A nanobody and its variants against a trypanosomatid DUF306 protein

The starting design is a 124-residue nanobody that lays its long CDR3 loop along a strand and a neighboring helix of its target, a DUF306 domain-containing protein from Trypanosomatidae. All structures and binding effects described here come from computation, not measurement.

Target sequence: MEMKSLIGKYRVLSVNGRPAPAGVTVEFKPGENSGTIQMHAKVANFMNGQLKLGNRKLSGTLVSTMMLGSDDLMNIENALSQGFMDGMAYTVHDGGKLTLKSNTHTIKLVPA

Starting nanobody: EVQLVESGGGVVQPGGSLRLSCAASGFTISDFVLFWYRQAAGIERELIASITDEGRTYYVDSVKGRFTISRDNSENTMYLQMNSLRAEDTGLYYCTAREDIPVGPGLILWKWYWGQGTLVTVSS

Numbering runs sequentially along each chain and follows no antibody scheme. In CDR3, Ile108 and Trp110 form backbone hydrogen bonds with target Ser64 and Leu62, as adjacent strands do in a sheet. Binder Arg98, Lys111 and Trp112 meet the target's helical face at Asn78, Ser81, Gln82 and Met85. CDR2 reaches target Asp71 and Asn75, while framework residues meet the helix and the target segment from Lys101 to Thr106.

Every mutation is in the binder. Each variant is built on and compared with the template, the best design so far, and its mutations are carried forward only if it ranks higher.

With phenylalanine in place of Leu109, the binder's predicted hold on the target loosens. Leucine rests against target Thr61, between the two binder residues that pair with the strand. The variant cannot be placed reliably, so a poor fit for the larger, rigid ring is only an inference.

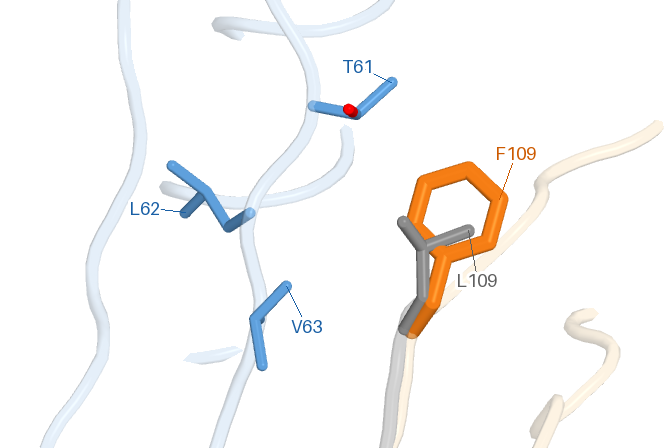
Phenylalanine in place of Leu109 beside target Thr61, Leu62 and Val63, with the old side chain gray, the new one orange and the target's residues blue. Each close-up shows one of several predicted models, with close polar atoms joined by dashes; some don't hold up in repeat predictions, and the text doesn't count them.

Taken together, asparagine in place of Arg98 and threonine in place of Ile108 are predicted to disfavor binding strongly. Arg98 hydrogen-bonds to target Asn78, and Ile108 lies against target Ser64 and Met66. The new contacts are uncertain, and either shorter reach at 98 or less nonpolar surface at 108 could be responsible.

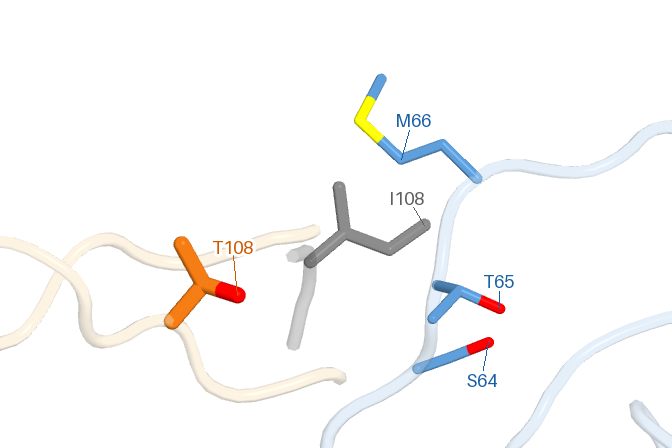
Threonine in place of Ile108, laid onto the template's pose near target Ser64, Thr65 and Met66.

The variant with only asparagine in place of Arg98 is modelled as a severely compromised binder. This mutation thus suffices for a large loss, though the cost of threonine at 108 remains unknown. No dependable complex emerges, but asparagine is probably too short to reach target Asn78 as arginine does, and it also lacks the positive charge.

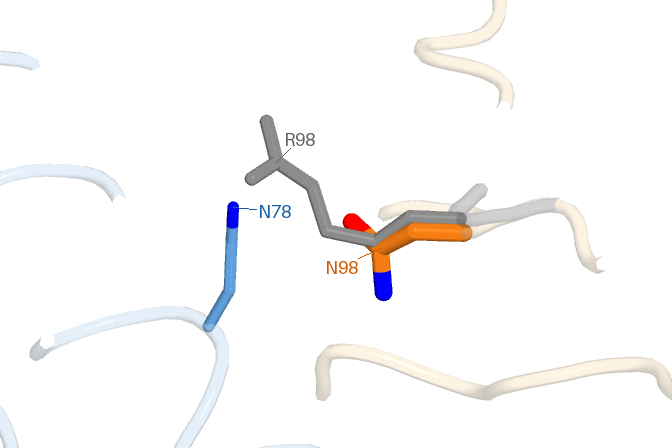
Asparagine in place of Arg98, laid onto the template's pose near target Asn78.

If asparagine is put in place of Val33 and isoleucine in place of Lys111, the nanobody is expected to bind better. Position 33, in CDR1, has no consistent target contact before or after. Isoleucine keeps lysine's contact with target Met85 and adds target Thr61, spanning helix and strand. A branched nonpolar side chain plausibly suits the methionine and the threonine's methyl group, although neither mutation is tested alone. This variant becomes the template.

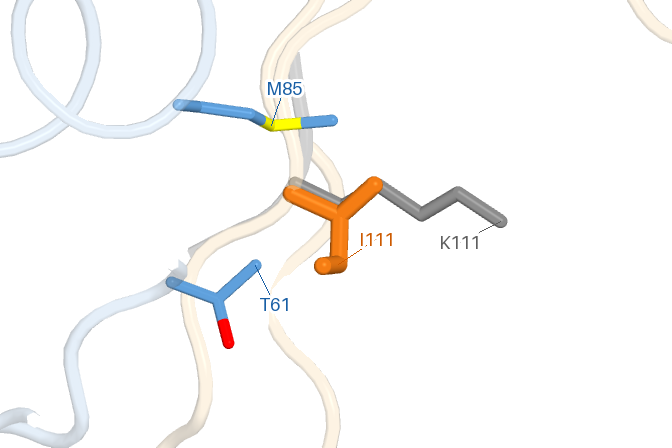
Isoleucine in place of Lys111, with target Thr61 and Met85.

With the new template as the baseline, threonine in place of Arg98 and tyrosine in place of Leu107 sharply lower predicted affinity. The pair removes the arginine that bonds to target Asn78 and puts a bulky ring where leucine meets target Val63 and Thr65. The binder's position becomes uncertain. Losing arginine may be explanation enough, so tyrosine cannot be judged separately.

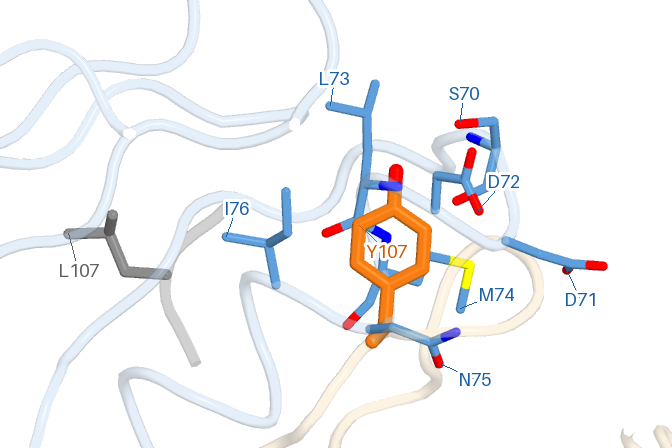
Tyrosine in place of Leu107, laid onto the template's pose, with target Ser70 through Ile76 drawn.

Isoleucine in place of Phe35 and alanine in place of Arg98 render the modelled binder far less sticky toward the target. In the template, Phe35 only grazes target Asn78, the partner of Arg98. The new arrangement is unresolved, but alanine's side chain cannot form a hydrogen bond, and the result agrees with the earlier arginine replacements.

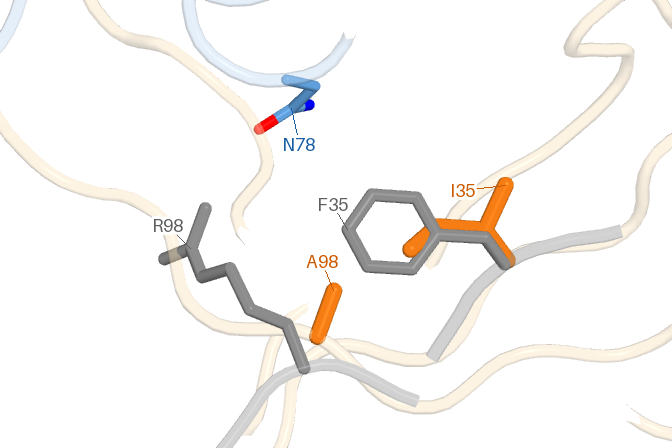
Alanine in place of Arg98 and isoleucine in place of Phe35, laid onto the template's pose near target Asn78.

With isoleucine in place of Gly106 and histidine in place of Leu107, the computed hold loosens. Isoleucine merely brushes target Ser64, Thr65 and Met66, as glycine does. Histidine keeps leucine's contact with target Val63 but loses Thr65, suggesting that a polar ring covers this stretch less well. Losing glycine's flexibility could also contribute.

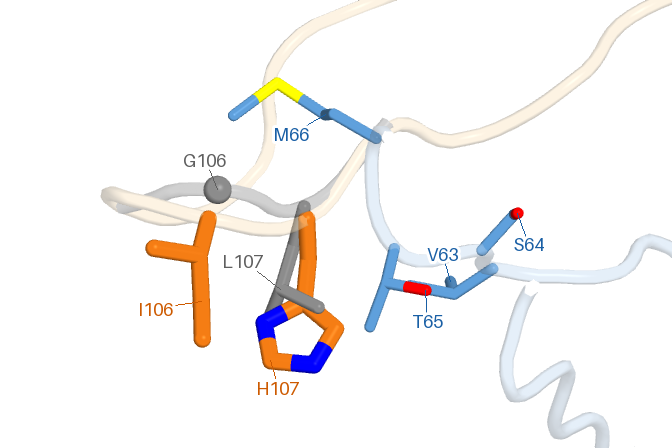
Histidine in place of Leu107 and isoleucine in place of Gly106, with target Val63 through Met66.

As a pair, proline in place of Ile108 and glutamine in place of Trp110 are predicted to weigh heavily against binding. Both original residues pair with the target strand, and Trp110 also contacts target Met47, Ser64, Glu77 and Ser81. With no trustworthy structure, chemistry offers two possible causes: proline lacks the backbone NH used in strand pairing, and glutamine gives up a broad hydrophobic surface.

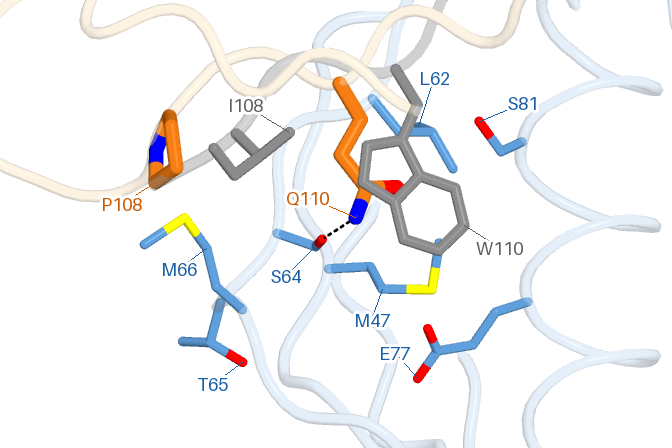
Glutamine in place of Trp110 and proline in place of Ile108, with target residues including Met47, Leu62, Ser64 and Ser81.

The variant with serine in place of both Ile111 and Trp112 is computed to be a much weaker binder. Ile111 spans target Thr61 and Met85, while Trp112 covers target Asn78, Gln82 and Met85 and hydrogen-bonds to Ser81. Small polar side chains would presumably leave this surface bare, though the variant's placement is unclear.

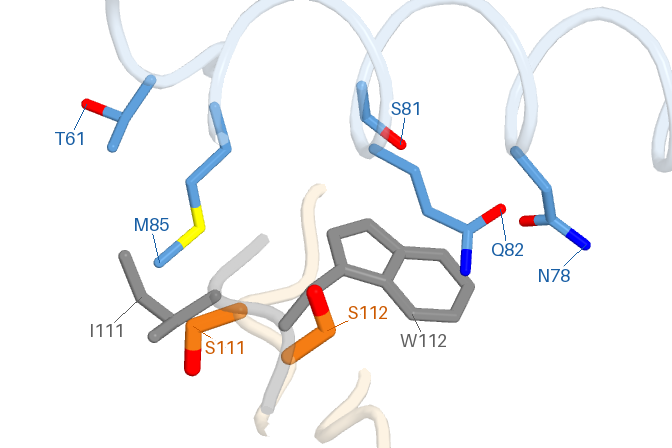
Serine in place of Ile111 and Trp112, laid onto the template's pose near target Thr61, Asn78, Ser81, Gln82 and Met85.

If asparagine is put in place of both Thr96 and Trp112, the nanobody is expected to bind far worse. Thr96 has only a glancing contact with target Gln82, so suspicion falls mainly on losing tryptophan's broad ring from the helix. That remains an inference, since the mutations come together and yield no reliable geometry.

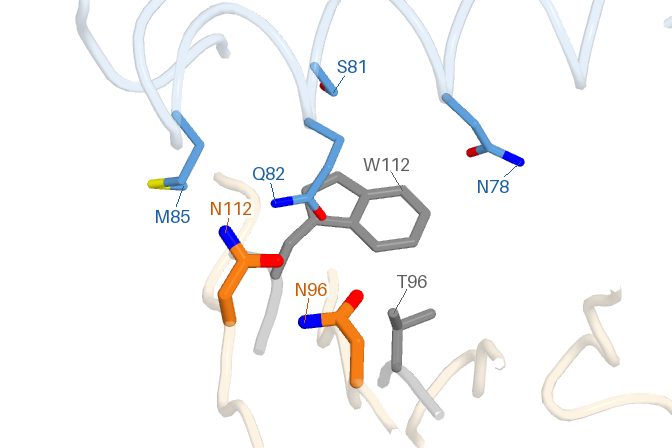
Asparagine in place of Trp112 and Thr96, with target Asn78, Ser81, Gln82 and Met85.

Relative to the template, glycine in place of Ile111 greatly lowers predicted affinity. This single mutation shows that position 111 matters even with Trp112 intact. The complex is poorly defined, but glycine has no side chain to offer target Thr61 and Met85, and it may also make the loop floppier.

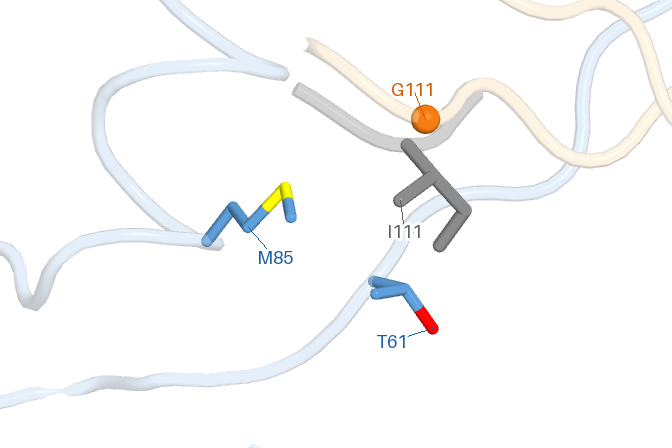
Glycine in place of Ile111, with target Thr61 and Met85.

Leucine in place of Ile111 leaves the modelled binder about as sticky as before. Leucine touches target Thr61 and Met85 just as isoleucine does, so the site seems to accept either branching pattern in a hydrophobic residue of this size. The template keeps isoleucine.

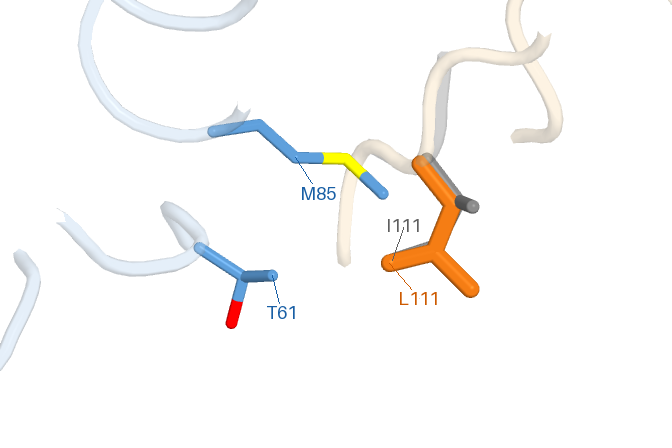
Leucine in place of Ile111, with target Thr61 and Met85.

With serine in place of Phe35 and phenylalanine in place of Leu109, the predicted hold loosens greatly. In this template, Leu109 sits against target Thr61 and Val63, and Phe35 skims target Asn78. Phenylalanine at 109 is already unfavorable in the starting design. Serine may add to the loss, but there are no dependable new contacts to show how.

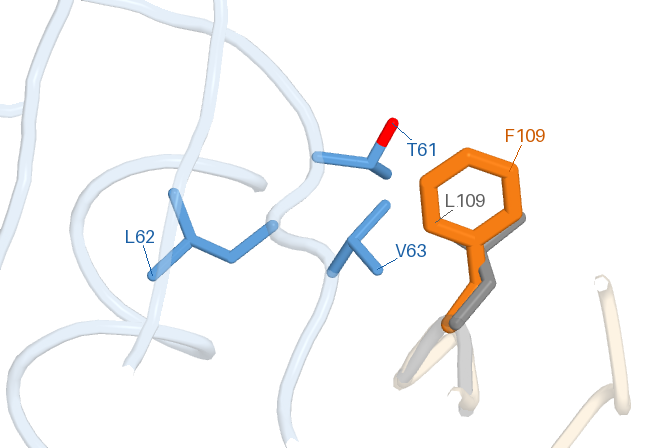
Phenylalanine in place of Leu109, with target Thr61, Leu62 and Val63.

In combination, alanine in place of Tyr58 and methionine in place of Ile111 are computed to disfavor binding. Tyr58, in CDR2, lightly touches target Asp71 and Asn75, and alanine retains only the Asp71 contact. Methionine keeps target Met85 but misses Thr61, as the original lysine does. Either loss could matter.

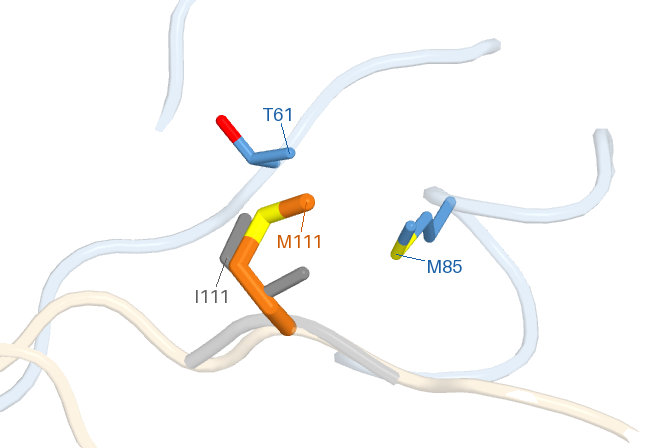
Methionine in place of Ile111, with target Thr61 and Met85.

The variant with glycine in place of Leu109 and leucine in place of Ile111 is predicted to be a badly compromised binder. Since leucine at 111 is roughly neutral alone, glycine is the likely cause. How the variant sits is uncertain, but glycine removes the side chain facing target Thr61 and Val63 and is poor at holding a strand's shape.

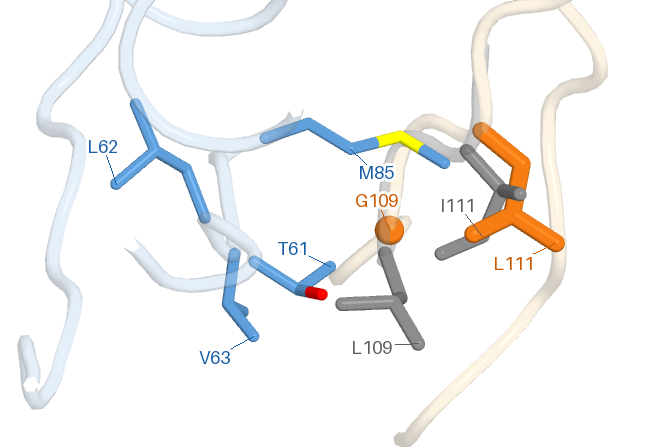
Leucine in place of Ile111 and glycine in place of Leu109, with target Thr61, Leu62, Val63 and Met85.

If tyrosine is put in place of Leu109 and leucine in place of Trp112, the nanobody is expected to bind much worse. Position 109 again brings a ring toward target Thr61 and Val63. Leucine at 112, though hydrophobic, can match neither tryptophan's breadth nor its side-chain hydrogen bonding. Without a credible binding arrangement, the two effects cannot be separated.

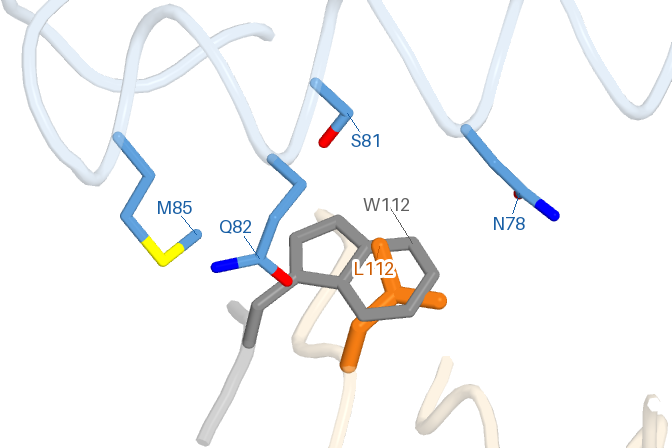
Leucine in place of Trp112, with target Asn78, Ser81, Gln82 and Met85.

Against the template, methionine in place of Gly106 and lysine in place of Ile111 lower computed affinity. Position 106 still only skirts target Ser64, Thr65 and Met66. Restoring lysine preserves the contact with target Met85 and drops Thr61, which supports the value of reaching both, although methionine may share the blame.

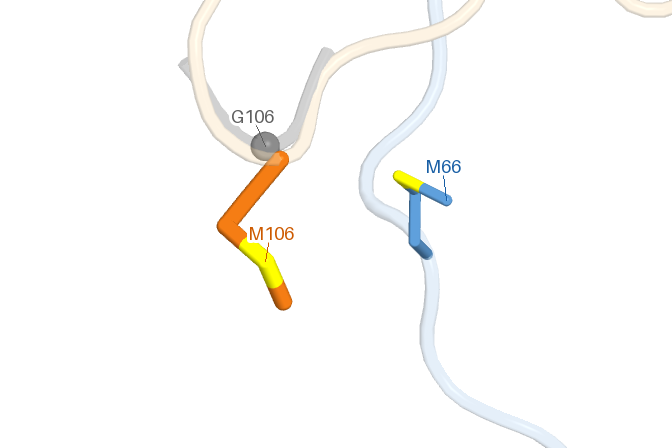
Methionine in place of Gly106, with target Met66.

Phenylalanine in place of Trp110 renders the modelled binder stickier toward the target. The smaller ring keeps contact with target Met47, Ser64 and Ser81, and the backbone bond to Leu62 survives, while contact with Glu77 disappears. Elsewhere, binder Tyr37 settles against target Gln82, and binder Tyr58 gains a hydrogen bond to target Asn75. Less bulk may let the whole nanobody seat more closely. This variant becomes the template.

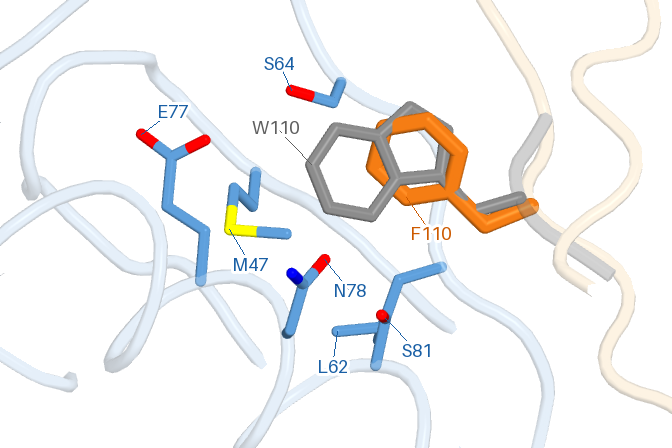
Phenylalanine in place of Trp110, with target Met47, Leu62, Ser64, Glu77, Asn78 and Ser81.

With threonine in place of Asp31 and leucine in place of Phe110, the predicted hold tightens. Neither residue at 31 engages the target consistently. Leucine gives up target Met47 but keeps Ser64, Ser81 and the backbone bond to Leu62. Binder Ile108 gains packing against target Ser64, as does binder Trp112 against target Ser81, while binder Leu109 loses target Thr61. A compact residue at 110 may help its neighbors settle, though removing the charge at 31 could contribute. Both mutations are kept.

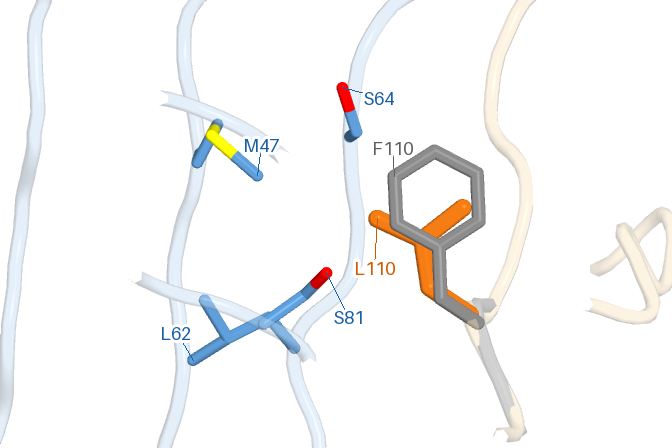
Leucine in place of Phe110, with target Met47, Leu62, Ser64 and Ser81.

This variant is the best overall, with a confidently modelled interface and far better predicted binding than the start. It differs from the start by Thr31, Asn33, Leu110 and Ile111.

Final nanobody: EVQLVESGGGVVQPGGSLRLSCAASGFTISTFNLFWYRQAAGIERELIASITDEGRTYYVDSVKGRFTISRDNSENTMYLQMNSLRAEDTGLYYCTAREDIPVGPGLILLIWYWGQGTLVTVSS

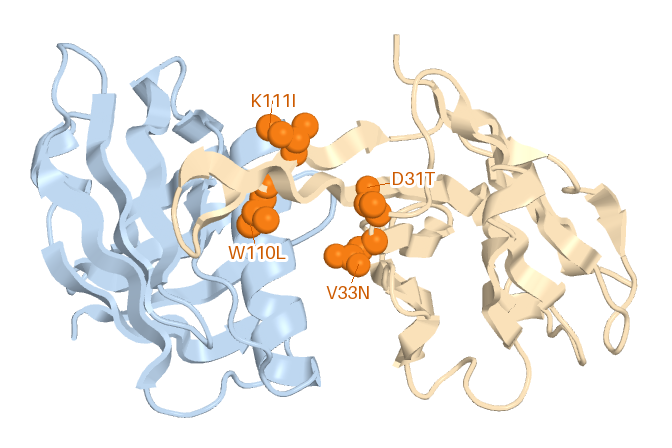
The whole final complex, with the target pale blue, the binder pale orange and the side chains that differ from the start as orange spheres.

For this target, the predictions favor a CDR3 that pairs its backbone with target Leu62 and Ser64 while covering the adjacent helix. On the helix side, they favor the long reach of arginine at binder position 98 toward target Asn78, and the broad ring of tryptophan at 112, although Trp112 is replaced only in paired mutations. Binder position 111 does best with isoleucine or leucine, each touching both target Thr61 and Met85.

Along the strand, the favored binder has aliphatic side chains from 107 through 110. At 109, leucine ranks above phenylalanine, and at 110 a hydrophobic residue smaller than tryptophan is preferred. The evidence at 107 and 108 comes only from pairs, and the framework contacts of Tyr37, Glu44, Arg45 and Trp114 remain untested. The predictions argue against shortening Arg98 or Trp112, placing rings at 109, and introducing glycine, proline or polar side chains from 107 through 111, and they offer no support for added bulk at 106.